Binding a monooxygenase with a minibinder

The surface covered by the binder runs across a helical stretch of the target, over the loop that follows it and onto neighbouring strands. The target is an antibiotic biosynthesis monooxygenase from Micromonosporaceae, and the binder is a helical minibinder of 71 residues.

Target sequence: MAFIQIIEYQTDQPDAVQALADQMRSESEASGTAPRFTTLVRGKDRDKANSYVTIVEFPTYADAEASNDDPQVQAFAAAMQNLATAPPRFLNLDVIDRYPA

Starting binder sequence: GFEFTEEQLERILEILEKEKDSSQYERARRIVRELLEAKRKGEPPNSAAIYVVIMKFPDVWDYARELKKKQ

Here is the predicted structure of the unmutated complex.
């Protein structure tokens, strides 16, 4: 069963967060390692100042749990401790329908 | 980087005890127990995994932020 994690966070330093995301992507591409996720989308909330959302889909919940052991994911979490202004909020969703398929 | 003492890791584990039947809390407790065991054995704790726990659990986030203010 596919799994989606939605992560809402607030930051005064959105460019620094983007630089971290870019670095993770660059390192993944250089190593030739396929990401565990099938889709990753980052957006800025149009209605809440300094609020951002990451929506990440994995093939299964187990793939999402395994990603927590990846050094690059752990490094991103460490950096976000200093960049987020409040604890991020997580929604953890089993995908029950998708359109288009 | 920020390094947690044995006492601080024990405190984080106590925070995580509030949900005994949650797979997310059990995984978080396992991460903290492994770090604590390494420190007790005198082995270098080399797990950035604690930051995933800090990010996911607001009470742990708040505790970690309070510790940073005191350093």
């Amino acid at each position: 069963m596919a799994f989606i994690q939605i992560i809402e966070y607030q930051t005064d330093q959105p460019d620094a967060v983007q630089a971290l995301a870019d670095q993770m992507r660059s390192e993944s591409e250089a190593s030739g390692t396929a990401p565990r996720f099938t889709t990753l989308v980052r957006g800025k909330d149009r209605d809440k100042a300094n609020s951002y959302v990451t929506i990440v889909e994995f093939p299964t919940y187990a793939d999402a749990e395994a990603s927590n052991d990846d050094p690059q994911v752990q490094a991103f979490a460490a950096a976000m401790q200093n960049l987020a202004t409040a604890p991020p909020r997580f929604l953890n969703l089993d995908v029950i329908d998708r359109y288009p398929a | 980087g920020f390094e947690f003492t044995e006492e601080q890791l024990e405190r984080i584990l106590e925070i995580l005890e509030k949900e005994k039947d949650s797979s997310q809390y059990e995984r978080a407790r396992r991460i903290v127990r492994e770090l604590l065991e390494a420190k007790r054995k005198g082995e270098p704790p080399n797990s950035a995994a604690i930051y995933v726990v800090i990010m996911k659990f607001p009470d742990v986030w708040d505790y970690a932020r309070e510790l940073k203010k005191k350093q």

All structures and effects on binding here are model predictions, and experiments might show something different. Each step makes one replacement in the working design, the best binder so far, and is compared with it.

1. What happens when Asp62→Glu lengthens an acidic side chain in the binder's fourth helix? Predicted affinity is essentially unchanged. Aspartate only grazes Pro87 in the target's loop, whereas glutamate reaches far enough to rest against it. The extra contact seems to be worth little, perhaps because a flexible, charged side chain is an indifferent partner for a proline ring. Asp62 stays.

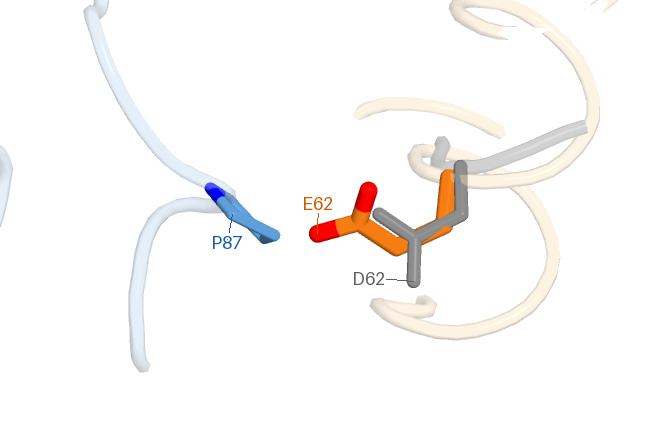
Asp62→Glu beside the target's Pro87, with the old side chain in gray, the new one in orange and target residues in blue. Dashes in these pictures mark polar contacts in a single prediction; a bond that most other predictions lack is treated as absent in the text.

2. How does the binder fare with Arg33→Glu, a charge reversal in its second helix? The replacement is expected to help, and Glu33 enters the working design. Neither side chain touches the target steadily. Elsewhere, the backbone of binder Ser23 gains a hydrogen bond to target Tyr61, and binder Met55 meets target Met80. Binder Arg27 loses its salt bridge to target Glu65, and binder Arg65 its hydrogen bond to the backbone of target Ala84. The benefit is presumably indirect, but these contacts do not settle its cause.

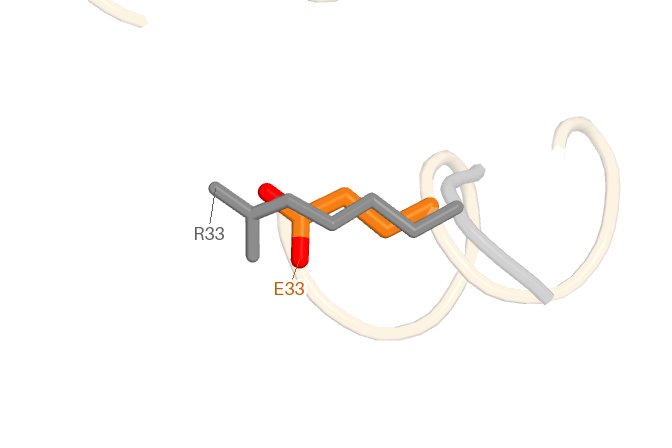
Arg33→Glu, with no target residue close enough to be drawn.

3. What does Pro58→Phe do in the binder's fourth helix? Predicted affinity falls sharply, so Pro58 is kept. The proline lies against target Pro87, while the phenylalanine variant cannot be placed on the target with confidence. A large aromatic ring may not fit where the compact one does, or the binder may need proline's rigid backbone to shape the start of this helix.

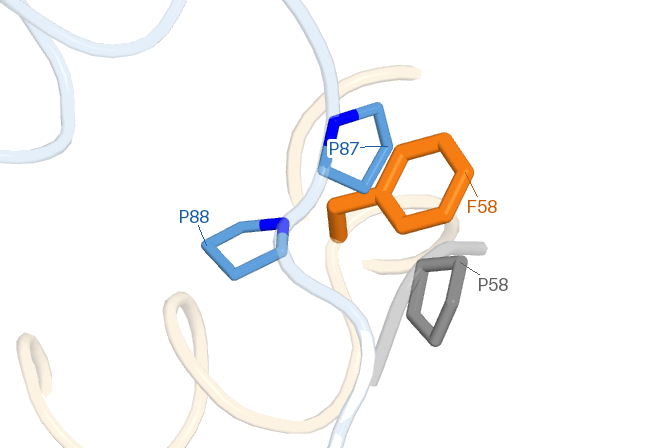
Pro58→Phe, with the variant laid onto the earlier design's pose near the target's Pro87 and Pro88.

4. Does Lys68→Tyr, near the binder's C-terminus, make a difference? The variant ranks about level with the working design. Lysine hydrogen-bonds to target Gln81, which tyrosine only brushes. A bond from a flexible side chain at an exposed edge competes with water, which may be why losing it costs so little. Lys68 remains.

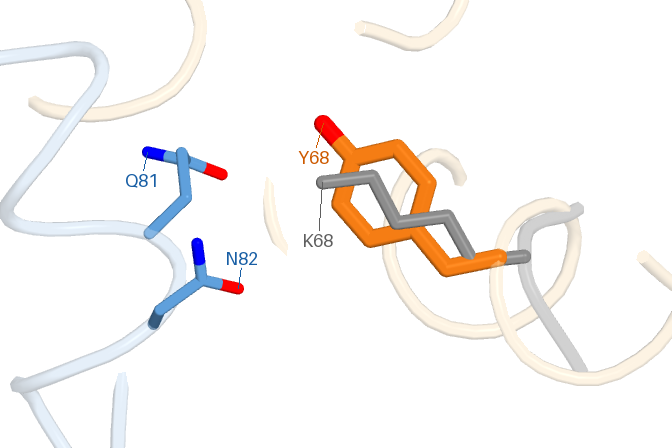
Lys68→Tyr near the target's Gln81 and Asn82.

5. What comes of Ala48→Ser, which adds a hydroxyl in the binder's third helix? It is expected to neither help nor hurt. Alanine makes only glancing contact with target Gln74, and serine sits against it more fully. Either small side chain appears to suit this spot, and the working design keeps alanine.

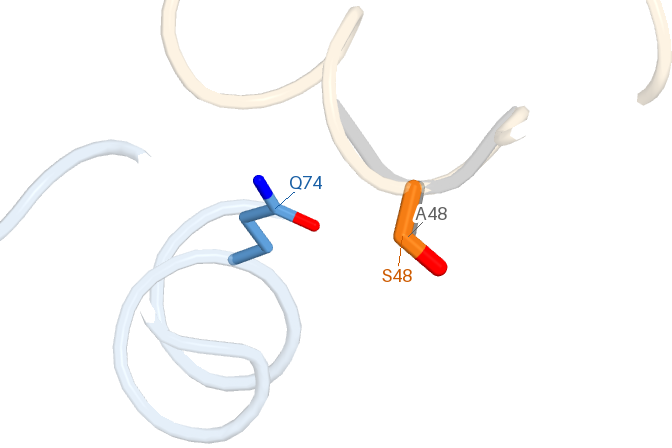
Ala48→Ser next to the target's Gln74.

6. How does Lys68→His compare with the working design? Predicted affinity holds steady, and lysine stays. Histidine gives up the hydrogen bond to target Gln81 and finds no lasting partner. Meanwhile binder Gln24 engages target Tyr61 and Asn92, and binder Met55 leaves target Met80. Together with step 4, this suggests that the lysine's bond is dispensable.

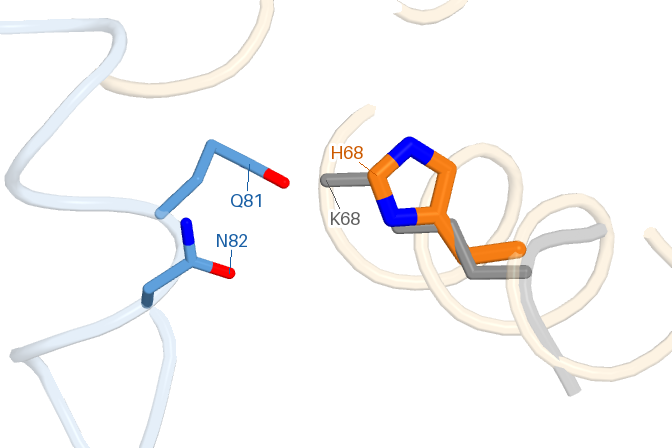
Lys68→His near the target's Gln81 and Asn82.

7. What is the effect of Ile54→Arg in the binder's third helix? It is predicted to impair binding severely and is discarded. Isoleucine leans on target Gln81, but with arginine the modelled complex has no reliable arrangement. A long, charged side chain may disturb the nonpolar packing here, either against the target or within the binder itself.

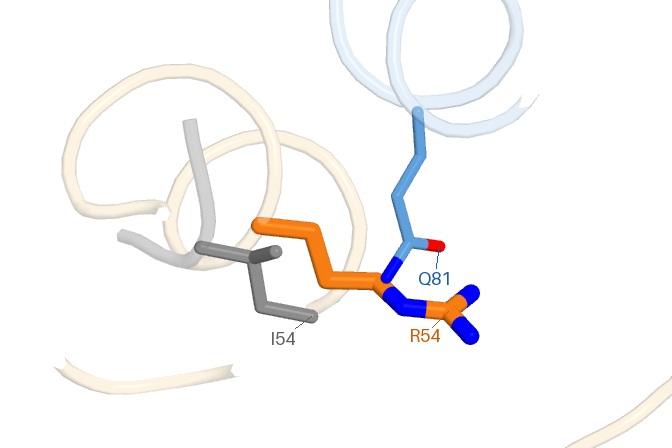
Ile54→Arg, with the variant laid onto the earlier design's pose beside the target's Gln81.

8. Where does Tyr51→Trp, a larger aromatic in the binder's third helix, leave the design? It ranks much the same, so Tyr51 is retained. Both rings cover target Ala77, Ala78 and Gln81, where the small alanines leave room for a flat side chain. Binder Gln24, Ala48 and Arg65 pick up contacts, while Ile54 loses touch with target Gln81. Tyrosine seems already large enough for this patch.

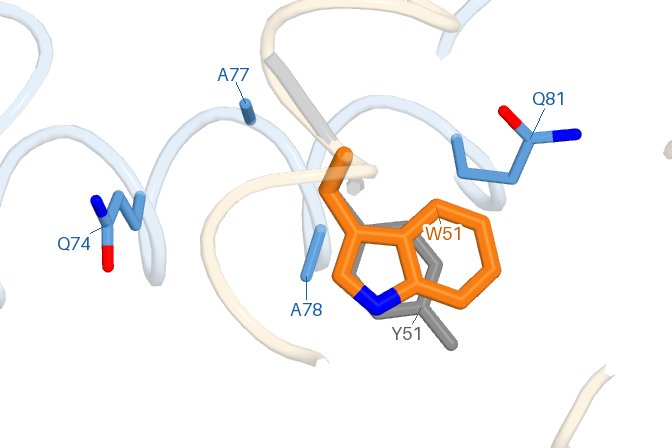
Tyr51→Trp with the target's Gln74, Ala77, Ala78 and Gln81.

9. How does the design respond to Lys56→Leu in the binder's third helix? Predicted affinity falls, and Lys56 stays. Lysine does two jobs, laying its hydrocarbon stem on target Phe90 and hydrogen-bonding through its tip to target Asn68. Leucine manages only the first. Binder Trp61 also comes away from target Gln81, Ala84 and Pro88, so the lysine may help seat the wider interface.

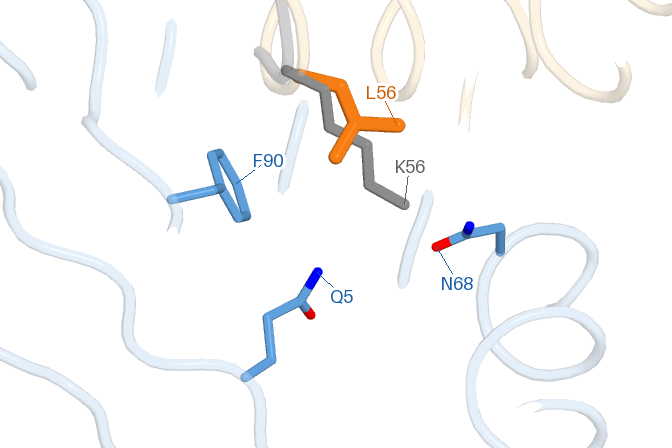
Lys56→Leu among the target's Gln5, Asn68 and Phe90.

10. What follows from Ser23→Asn, in the loop before the binder's second helix? The variant ranks worse and is set aside. The backbone of Ser23 hydrogen-bonds to target Tyr61, but asparagine holds no stable contact. Binder Arg65 regains its bond to the backbone of target Ala84, which does not make up the difference. The side chain probably matters through how it positions the loop.

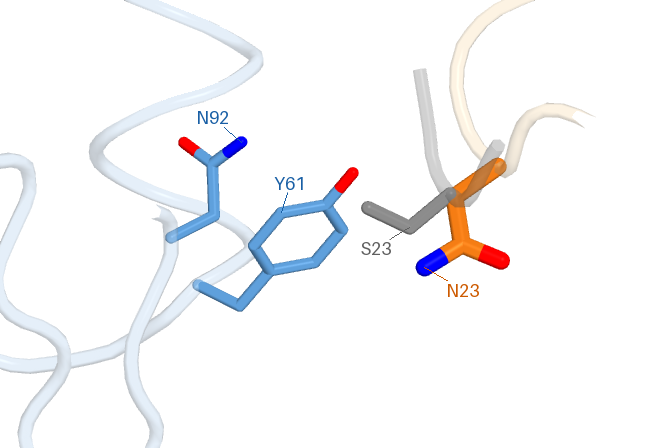
Ser23→Asn near the target's Tyr61 and Asn92.

11. What happens with Val52→Ser, which puts a smaller, polar residue in the binder's third helix? This replacement is expected to hurt, so valine is kept. Valine fits against target Asn68 and Gln74, whereas serine just skims target Ala77. Binder Met55 shifts from target Phe90 to Gln81, and binder Arg27 meets target Asn68. Valine's branched, nonpolar bulk seems to fill a space that serine cannot.

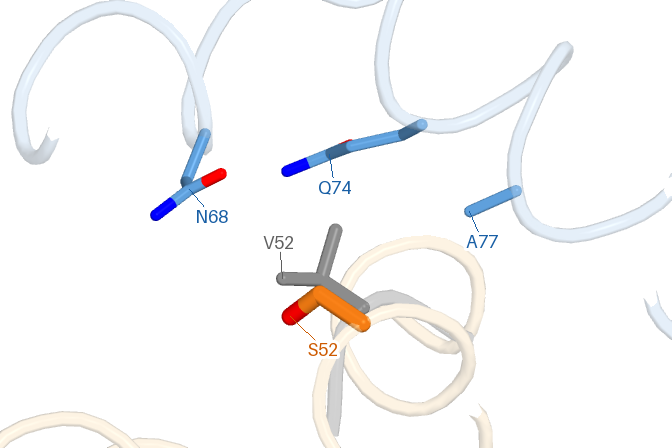
Val52→Ser with the target's Asn68, Gln74 and Ala77.

12. How does Ser23→Leu, a hydrophobic residue in the binder's loop, turn out? It is predicted to impair binding, and serine remains. The backbone bond to target Tyr61 gives way to a faint touch, and binder Tyr51 leaves target Gln81, although binder Arg65 again reaches target Ala84. Polar asparagine and nonpolar leucine both lose the Tyr61 bond, suggesting that serine's small size or its influence on loop shape is what counts.

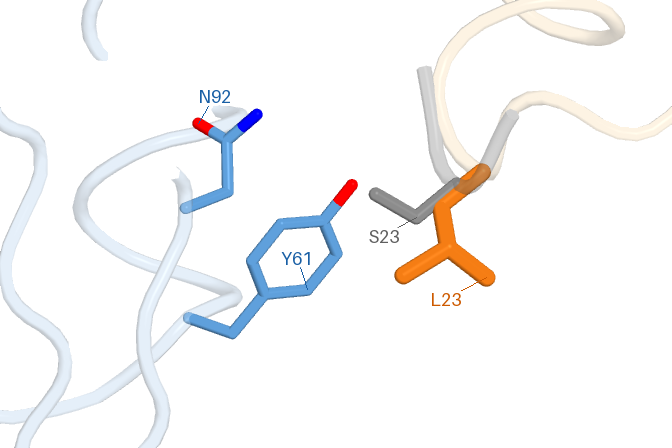
Ser23→Leu near the target's Tyr61 and Asn92.

13. What does Ile54→Met do in the binder's third helix? Predicted affinity stays about where it is, and Ile54 is retained. Methionine rests on target Gln81 as isoleucine does, and binder Gln24 gains a hydrogen bond to target Tyr61. Compared with arginine in step 7, this suggests that the position accepts a change of shape provided the side chain stays nonpolar.

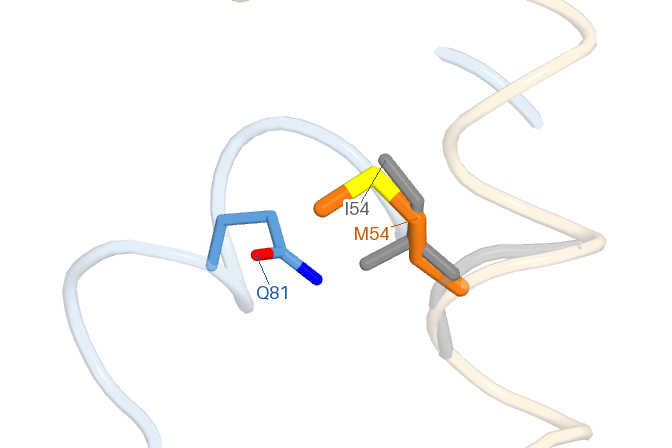
Ile54→Met beside the target's Gln81.

14. How does Gln24→Arg fare at the start of the binder's second helix? It ranks worse, leaving Gln24 in place. Glutamine lightly touches target Gln5, Tyr61 and Asn92, and arginine brushes only the last two. Binder Arg65 gains its bond to target Ala84, but the Ser23 backbone loses target Tyr61 and binder Met55 loses target Met80. The larger, charged side chain may dislodge the adjoining loop.

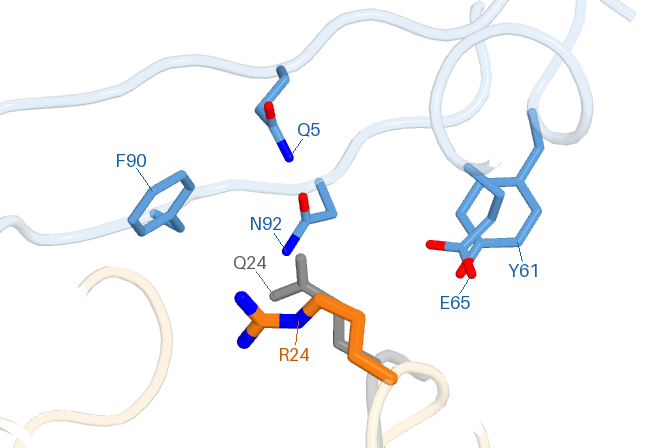
Gln24→Arg among the target's Gln5, Tyr61, Glu65, Phe90 and Asn92.

15. What is the result of Trp61→Phe, a smaller aromatic in the binder's fourth helix? Predicted affinity rises, and Phe61 joins the working design. Phenylalanine keeps tryptophan's partners on the target: Gln81, Ala84, Ala86, Pro87 and Pro88. Farther off, binder Gln24 hydrogen-bonds to target Tyr61 and lies against Asn92, while binder Ala48 meets target Gln74. Similar gains appear in neutral steps, so a better fit of the smaller ring against this alanine- and proline-rich loop may be the main reason.

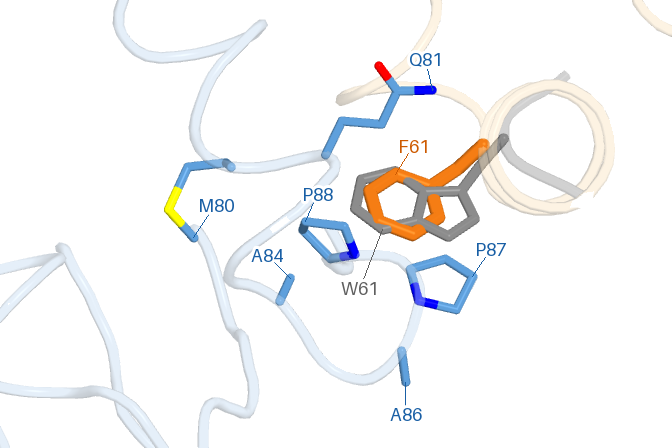
Trp61→Phe with the target's Met80, Gln81, Ala84, Ala86, Pro87 and Pro88.

16. What comes of Tyr51→Ile, which trades a ring for a branched side chain in the binder's third helix? It is expected to hurt, and tyrosine stays. Isoleucine touches target Gln74 and Gln81 in addition to Ala77 and Ala78, which tyrosine covers at this stage. Its neighbours, however, shift: binder Val52 leaves target Gln74, and binder Met55 trades target Ala77 and Phe90 for Gln81. Since tryptophan is tolerated, a flat ring may seat this helix better.

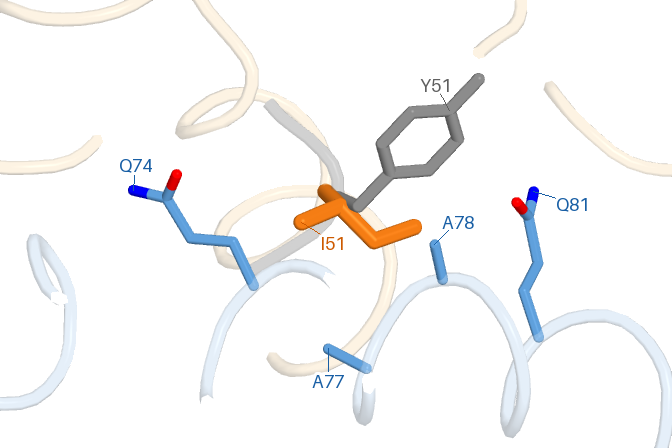
Tyr51→Ile with the target's Gln74, Ala77, Ala78 and Gln81.

17. What does Arg27→Thr do in the binder's second helix? It is predicted to improve binding and is carried forward. Arginine by now forms a salt bridge with target Asp69. Threonine instead hydrogen-bonds to target Glu65 and nestles against Asn68, while binder Arg30 takes over the bridge to Asp69. Binder Asn46 also bonds to target Gln74 as Ala48 leaves it, and binder Met55 moves from target Phe90 to Gln81. The shorter side chain plausibly allows a closer fit without sacrificing the charge pairing.

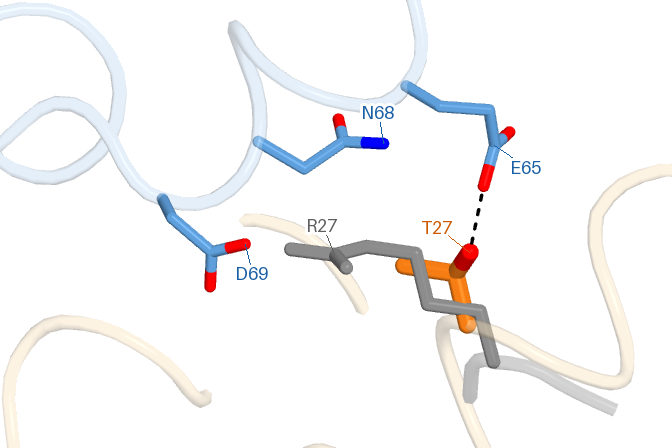
Arg27→Thr with the target's Glu65, Asn68 and Asp69.

18. How does Arg30→Lys, which keeps a positive charge in the binder's second helix, compare? Predicted affinity drops, so Arg30 is kept. Arginine pairs with target Asp69, but lysine makes no persistent contact with the target. Charge alone appears insufficient, and arginine's longer reach and broad guanidinium group probably secure the salt bridge.

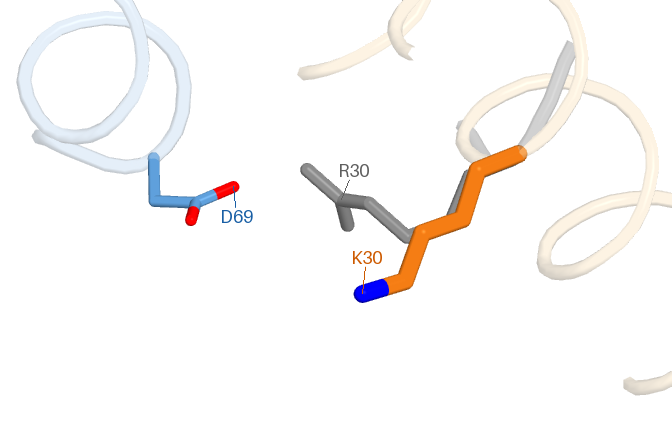
Arg30→Lys near the target's Asp69.

The best design overall comes from step 17 and carries Arg33→Glu, Trp61→Phe and Arg27→Thr. It ranks far better than the starting binder, and its interface is predicted with confidence.

Final binder sequence: GFEFTEEQLERILEILEKEKDSSQYETARRIVEELLEAKRKGEPPNSAAIYVVIMKFPDVFDYARELKKKQ

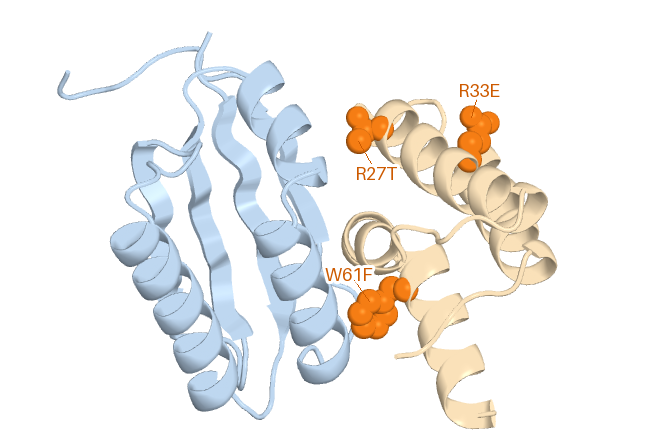
The whole final complex, with the target in pale blue, the binder in pale orange and side chains that differ from the start as orange spheres.

What this target appears to want is close nonpolar packing flanked by well-placed polar groups. Over the target's Ala77, Ala78 and Gln81, the predictions favor an aromatic ring at binder position 51, either tyrosine or tryptophan. Beside it they favor valine at 52 and a nonpolar isoleucine or methionine at 54. Binder Met55 spans the target's Ala77, Met80, Gln81 and Pro88, though it is never varied. Against the target's loop from Ala84 to Pro88, the preferred binder residues are proline at 58 and phenylalanine at 61.

On the polar side, the predictions favor the binder's Ser23 for its backbone bond to target Tyr61, with Gln24 next to it. They also favor short, polar Thr27 facing target Glu65 and Asn68, Arg30 paired with target Asp69, and Lys56 linking target Asn68 and Phe90. Glutamate is preferred to arginine at binder position 33 despite making no steady contact, while positions 48, 62 and 68 tolerate the replacements tried.

The binder changes to avoid most, by these predictions, are phenylalanine at 58 and arginine at 54. Also disfavored are asparagine or leucine at 23, arginine at 24, lysine at 30, isoleucine at 51, serine at 52 and leucine at 56.